The starting design is a nanobody that sets all three CDRs against a mostly helical face of the probable GTP-binding protein EngB from Archaeoglobus fulgidus. The structures and binding effects described here are all computed, not measured.

Target sequence: MKVKEVIFAGRSNVGKSTLFSALFKFEVRKGKKPGTTIRPNSFQVGSVIFTDLPGFGYVSGYSRNFSERVKDFVVEYIETNARRIVASVEVIDASSFLEIAERWEKRGYIPVEIEMFEFLNDVTPRVFLAANKMDKVDDITNLNKIAEMLGMQPPWEKWRHVIYPVCAKKGEVSALKRDLKQYLLSLNLRDAAKAFR

Starting nanobody: EVQLVESGGGLVQPGGSLTLSCAASGFIFAVAKMAWYRQAPGKKRELVAAIHMWGRTDYMDSVKGRFTISRDNAKNSVYLQMNSLRAEDTAVYYCARIRSMTKEVSSWGQGTLVTVSS

Structure prediction before any mutation:
């Protein structure tokens, strides 16, 4: 059977690897050399590859050219593998997204999270948006503002099939885990269900 | 399935005005960069105007001050207001979605003909 793929994309420091570990039984290789080599972390369970793509955006101690190369790699990876990618999970930091987006907007730039969301919706068949770090969000109605910036008219609750509030560090990922697992089952990828905690 | 459906083209005299509309479906319109392109007989398709998600616009030099691109995210629609039309504006006008990450056109409409003639 042909191999299928689920990818995880997001900026550095949004808790993407922590979310990956909270969802799946297998370990993400967090201690792997971060250096100048740009590589995804992948594990195969049954006929499904689960891929933790490198985090894009500025990383302390690395050049802006390195950050651009990571973004280019992620885009190229997704385009090259589009035929086997059945789902993408984009991870954002819900506690800081609005502040960061406002800062970039004032400089005339579109935040990369918004560009990535547009891209994933264009090139992958199913996008899950993990709004991580919800333990640091005082007012859940901030999800309305986040949804609107991503092109989804409030109330955000209408978009529960896209927007998943999570707290990866506390393992509070149940709705995302349930729906991602159910989606893979709907594709007859039953062996992949064993990957989930 | 992505669909872009243009309307509003027609015959107009020099100096006249037209408003083109493009109804979009099958994608999250509000985050998409949208554009109008045009193609005159025997020429390559060229970008006329673009509008990104937060409303920032770009125009080709020959239409600046005469054409205005706008969007209505509630109606999933993009518009091109064309004023002070000239014979060289005669073309088939295409609505397009531009993928922001790669800057490539990802979807085209079927086009609407604008003829500027006496």
């Amino acid at each position: 059977m042909k191999v299928k793929e689920v990818i995880f994309a997001g900026r550095s420091n949004v808790g993407k690897s922590t979310l990956f570990s909270a969802l799946f039984k297998f370990e993400v290789r967090k201690g792997k050399k971060p250096g100048t080599t740009i590589r995804p972390n992948s594990f195969q369970v049954g006929s499904v590859i689960f891929t933790d793509l490198p985090g894009f955006g500025y990383v302390s101690g690395y050049s802006r050219n390195f950050s651009e190369r990571v973004k280019d790699f992620v885009v190229e990876y997704i385009e090259t593998n589009a035929r086997r990618i059945v789902a993408s999970v984009e991870v954002i930091d819900a506690s800081s997204f609005l502040e960061i987006a406002e800062r970039w907007e004032k400089r005339g730039y579109i935040p990369v999270e918004i560009e990535m969301f547009e891209f994933l919706n264009d090139v992958t068949p199913r996008v899950f948006l993990a709004a991580n770090k919800m333990d640091k969000v005082d007012d859940i109605t901030n999800l309305n503002k986040i949804a609107e910036m991503l092109g989804m008219q409030p109330p955000w609750e209408k978009w529960r099939h896209v927007i998943y509030p999570v707290c990866a560090k506390k393992g509070e990922v149940s709705a995302l885990k349930r729906d991602l697992k159910q989606y893979l089952l709907s594709l007859n990828l039953r062996d992949a269900a064993k990957a989930f905690r | 399935e992505v669909q872009l459906v243009e309307s509003g083209g027609g015959l107009v005299q020099p100096g006249g005005s037209l408003t083109l509309s493009c109804a979009a479906s099958g994608f999250i319109f509000a985050v998409a960069k949208m554009a109008w392109y045009r193609q005159a007989p025997g020429k390559k398709r060229e970008l006329v105007a673009a509008i990104h998600m937060w409303g920032r616009t770009d125009y080709m030099d020959s239409v600046k001050g005469r054409f205005t691109i706008s969007r209505d995210n509630a109606k999933n629609s993009v518009y091109l207001q064309m004023n002070s039309l000239r014979a060289e504006d005669t073309a088939v006008y295409y609505c397009a979605r531009i993928r922001s990450m790669t800057k490539e056109v990802s979807s085209w409409g079927q086009g609407t003909l604008v003829t500027v003639s006496s």

Numbering runs sequentially along each chain, with no antibody scheme. In CDR1, Ile28 rests on the target's Phe117 and Asn121, Ala30 on Gly151, and Val31 on Glu118 and Leu150. In CDR2, Met53 and Trp54 cover a patch around target Ile114, while Arg56 hydrogen-bonds to the backbone of target Gly108. CDR3 lays Arg97, Arg99, Ser100 and Met101 across helices that mix acidic and hydrophobic side chains. Each mutant is built on and compared with the reference, meaning the best design so far.

The first mutant combines I28W and R97D, and is expected to be a weaker binder. Its pose is uncertain, so any explanation rests on the old contacts. Aspartate puts a negative charge where Arg97 paired with target Asp122, and tryptophan may crowd target Phe117. Either replacement could be responsible.

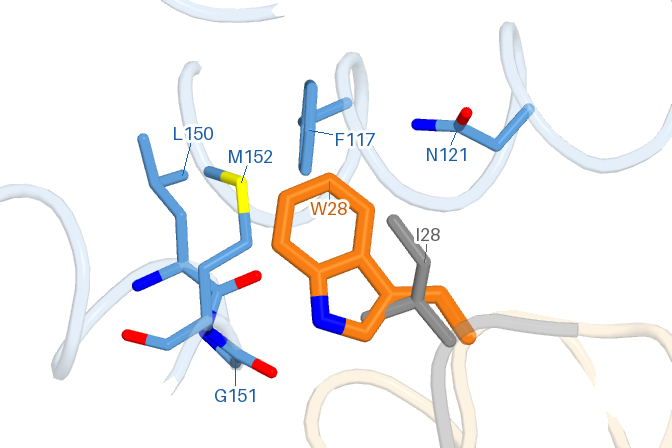
I28W overlaid on the reference pose near target Phe117 and Asn121, with the old side chain gray, the new one orange and target residues blue. Here and below, any dashes link polar atoms that lie close in one sampled model; the text follows the consensus of the predictions, so the two can differ.

With M101H, a far weaker binder is expected. Met101 lies against the target's Lys71, Val75, Glu115, Met116 and Phe119. The histidine cannot be placed reliably, but a rigid, polar ring is probably a poor substitute for a flexible, greasy chain there.

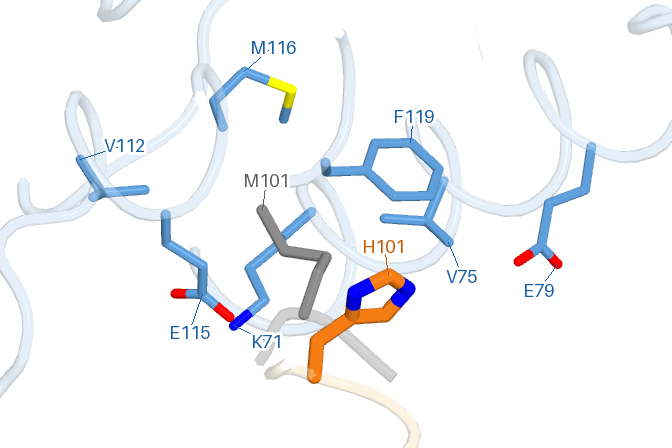
M101H among target Val75, Met116 and Phe119.

Pairing R99F with S106T is also predicted to give a much weaker binder, with no dependable pose. Arg99 forms salt bridges to target Glu79 and Asp122, which phenylalanine cannot do, whereas Ser106 only grazes Asp122. That makes R99F the likelier cause, though this pair cannot separate the two.

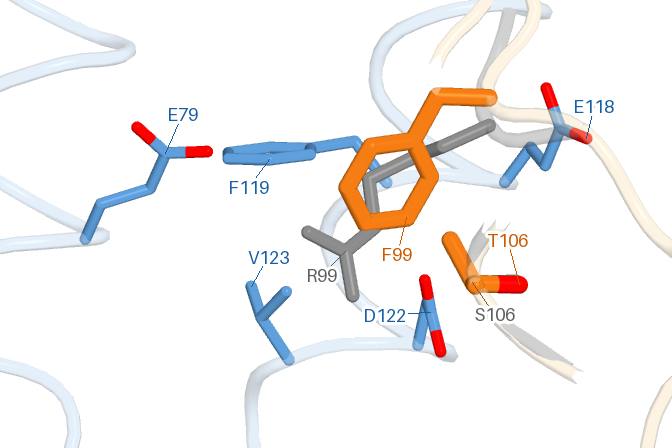
R99F and S106T overlaid on the reference pose, with target Glu79, Phe119 and Asp122.

S100K is expected to be a weaker binder. Ser100 sits against target Glu115, and its backbone hydrogen-bonds to target Glu118. Lysine looks attractive beside those acids, but its charged tip may not land where it can pair with them. The mutant's geometry is too uncertain to tell.

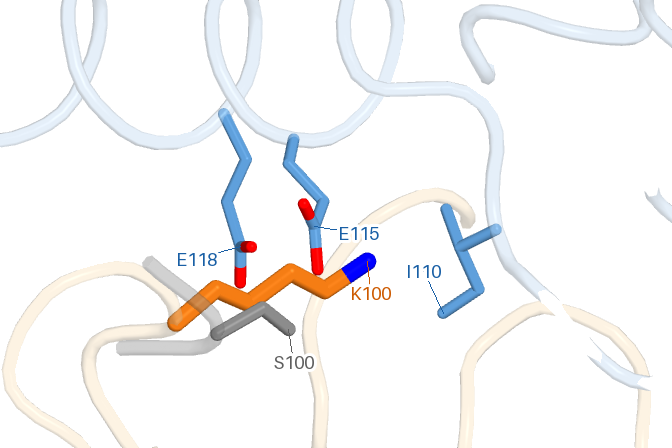
S100K overlaid on the reference pose beside target Glu115 and Glu118.

For R99K, the prediction is a far weaker binder, and its placement is unresolved. The charge is unchanged, so the contacts with target Glu79, Phe119 and Asp122 seem to need more than a cation. Arginine's flat guanidinium reaches farther and offers hydrogen bonds over a broader edge than lysine's amine.

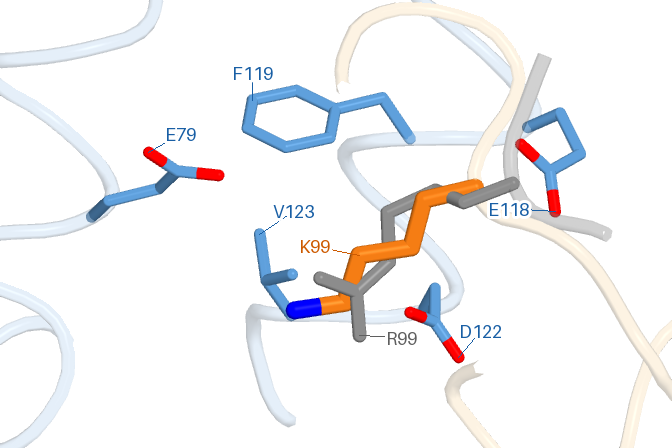
R99K with target Glu79, Phe119 and Asp122.

M101V is expected to be a much weaker binder. No trustworthy pose emerges, but short, branched valine probably cannot span the surface from target Val75 to Met116 as methionine does. Being hydrophobic is apparently not enough here.

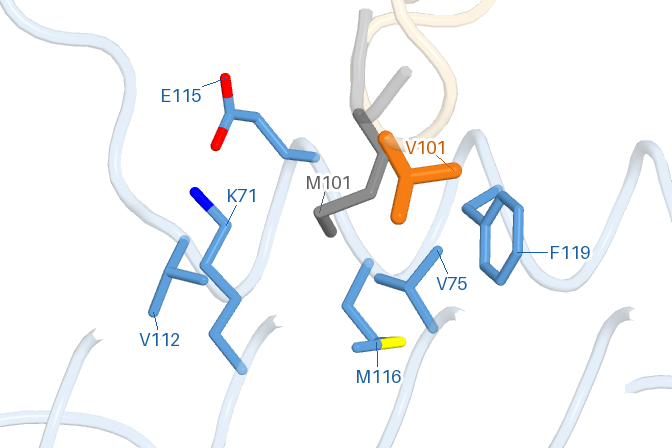
M101V overlaid on the reference pose among target Val75, Met116 and Phe119.

T102Y comes out as a weaker predicted binder. Thr102 only brushes the target's Val75, Glu79 and Phe119. A large ring may not fit in that gap, although without a settled pose the contacts do not explain the loss.

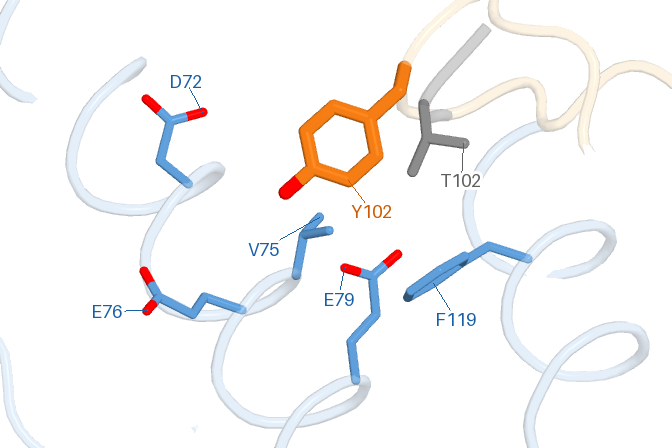
T102Y near target Val75, Glu79 and Phe119.

A weaker binder is expected from W54A too. The indole of Trp54 touches target Glu105, Pro111, Ile114 and Met149. Where the mutant sits is unclear, but a methyl group could cover little of that surface.

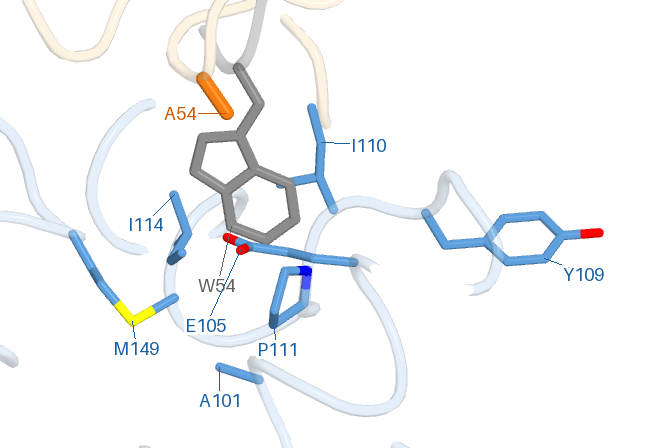
W54A with target Glu105, Pro111, Ile114 and Met149.

R99F on its own is expected to be a far weaker binder, again without a reliable pose. The earlier drop therefore does not require S106T. Any aromatic packing on target Phe119 presumably fails to make up for arginine's salt bridges.

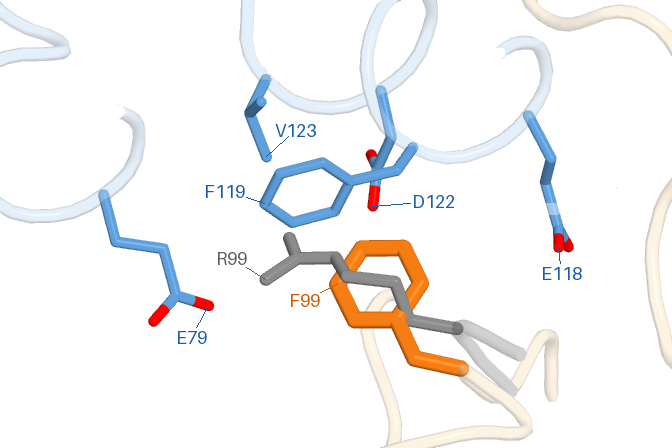
R99F overlaid on the reference pose near target Glu79, Phe119 and Asp122.

I28V yields a weaker predicted binder. Valine is one carbon smaller and may reach target Phe117 less well than isoleucine, though the modelled complex is too uncertain to confirm it. The starting design is still the reference.

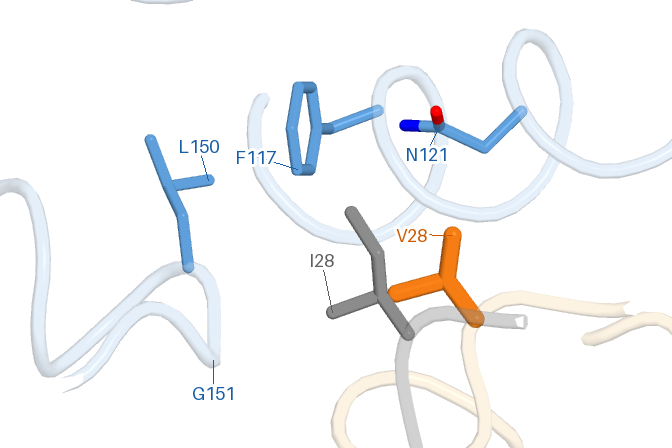
I28V beside target Phe117 and Asn121.

V31I is expected to be a far stronger binder, and it becomes the reference. Ile31 keeps valine's contacts with target Glu118 and Leu150 and also reaches Ile114, so the extra carbon plausibly fills a hydrophobic gap. The gain comes despite losses elsewhere: binder Ala30 leaves target Gly151, Trp54 leaves target Ile114, and Arg56 gives up its hydrogen bond to target Gly108.

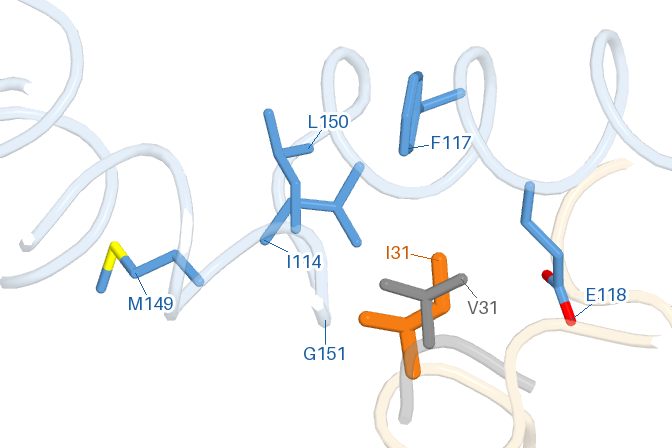
V31I among target Ile114, Glu118 and Leu150.

Adding S100L gives a stronger predicted binder, and the replacement is carried forward with V31I. In the Ile31 design, Ser100 hydrogen-bonds to target Glu118 through both side chain and backbone. Leucine keeps the backbone bond and the contact with target Glu115, and trades the hydroxyl's bond for packing against Glu118. The glutamates' carbon stems may suit a nonpolar neighbour better than a long charged one, although lysine was tried on a different background.

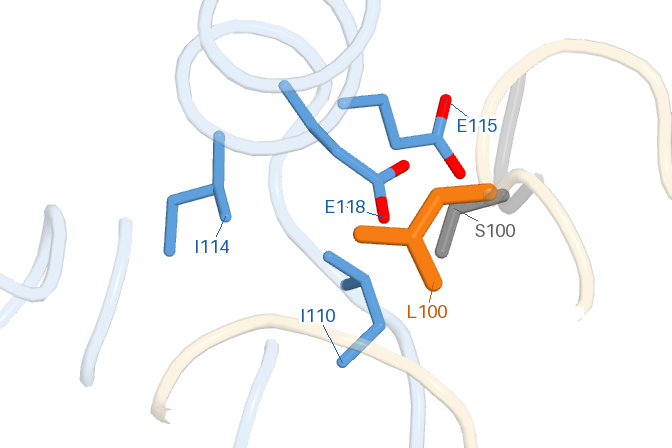
S100L beside target Glu115 and Glu118.

Together, W54A and R56E are expected to make a weaker binder. In the reference, Trp54 lies on target Glu105, Ile110, Pro111 and Met149, while alanine merely skims target Trp104. Arg56 has only a glancing contact with target Gly108, and glutamate finds no lasting partner. Losing the ring could account for the result, given W54A alone, but the effect of R56E is not isolated.

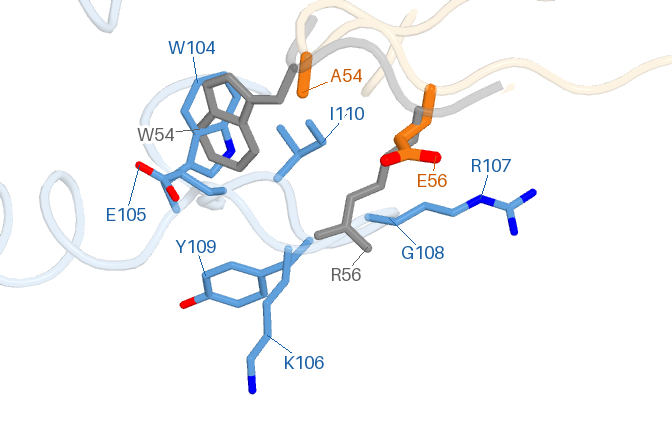
W54A and R56E with target Trp104, Glu105, Gly108 and Ile110.

The mutant carrying H52N and S106A is expected to be a stronger binder, so both replacements join the reference. His52 has no persistent target contact, whereas Asn52 lightly touches target Gly108 and Ile110. Ala106 drops serine's faint contact with target Asp122.

The larger changes are indirect. Binder Trp54 gains a hydrogen bond to the backbone of target Tyr109, and Arg97 gains a salt bridge to target Glu118. Meanwhile Ile28, Trp54 and Arg99 part from the target's Asn121, Pro111 and Glu79, respectively. The loops may be settling into a better fit, but neither replacement can be credited alone.

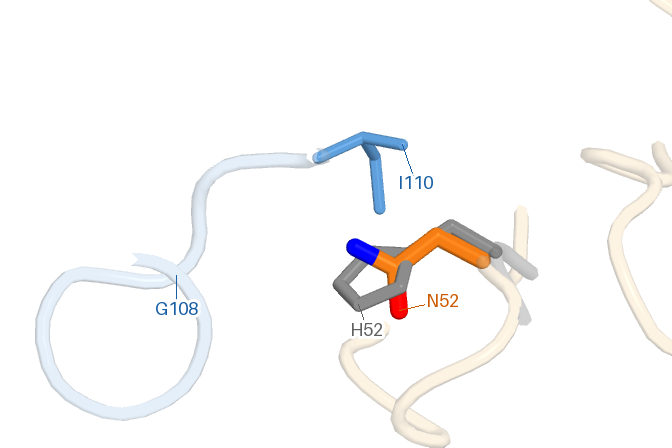
H52N near target Gly108 and Ile110.

With R97L, the expectation is a weaker binder. Arg97 bridges target Glu118 and Asp122, while leucine hardly reaches Glu118, so lost charge pairing is the likely cause. Binder Arg99 also stops packing against Asp122. It regains its salt bridge to target Glu79, and Ile28 returns to target Asn121, but these evidently do not compensate.

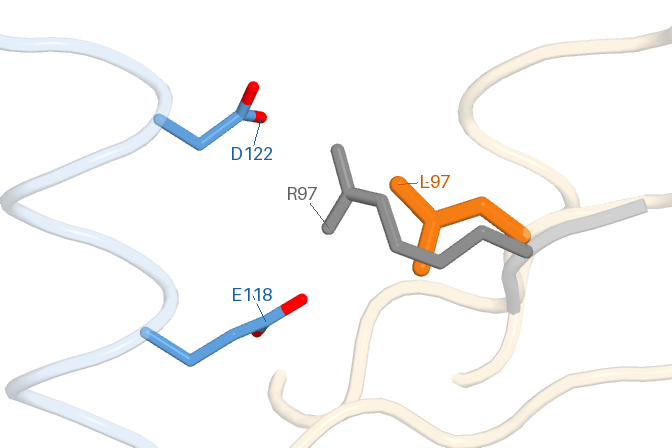
R97L with target Glu118 and Asp122.

I31H is expected to be a far weaker binder. Histidine touches target Ile114, Glu118 and Leu150 just as isoleucine does, and even adds a hydrogen bond to the Leu150 backbone, so the contacts alone do not explain the drop. Burying a polar ring in a site suited to aliphatic side chains may cost more than that bond returns.

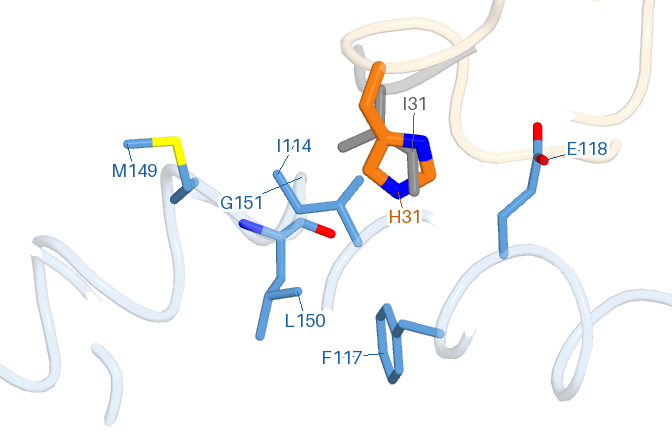
I31H among target Ile114, Glu118 and Leu150.

The best design of the series carries V31I, H52N, S100L and S106A. Its interface is modelled with confidence, and it is expected to be a far stronger binder than the start.

Final sequence: EVQLVESGGGLVQPGGSLTLSCAASGFIFAIAKMAWYRQAPGKKRELVAAINMWGRTDYMDSVKGRFTISRDNAKNSVYLQMNSLRAEDTAVYYCARIRLMTKEVASWGQGTLVTVSS

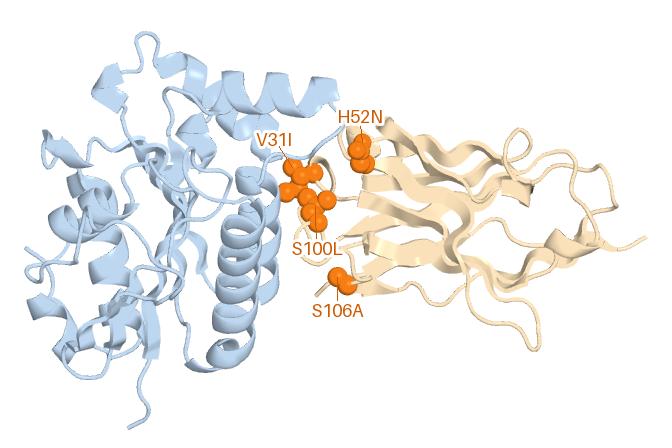
The whole final complex, with the target pale blue, the binder pale orange and side chains that differ from the start as orange spheres.

The predictions favor a binder that combines closely fitted hydrophobic side chains with arginines facing this target's acids. On the hydrophobic side, that means isoleucine at binder position 31 against target Ile114 and Leu150, and methionine at 101 against target Val75, Met116 and Phe119. Supporting them are isoleucine at 28 on target Phe117, tryptophan at 54 over target Ile110 and Met149, and leucine at 100 along target Glu115 and Glu118. Arginine is favored at both 97 and 99, around target Asp122, and at 99 even lysine is no substitute. Binder Asn52 and Ala106 are supported only as a pair.

The same predictions argue against shortening the side chains at 28, 54 or 101, putting histidine at 31 or 101, or removing the arginine at 97 or 99. They also disfavor lysine at 100 and tyrosine at 102, so a nearby acid or a loosely packed edge is not reason enough to add charge or bulk.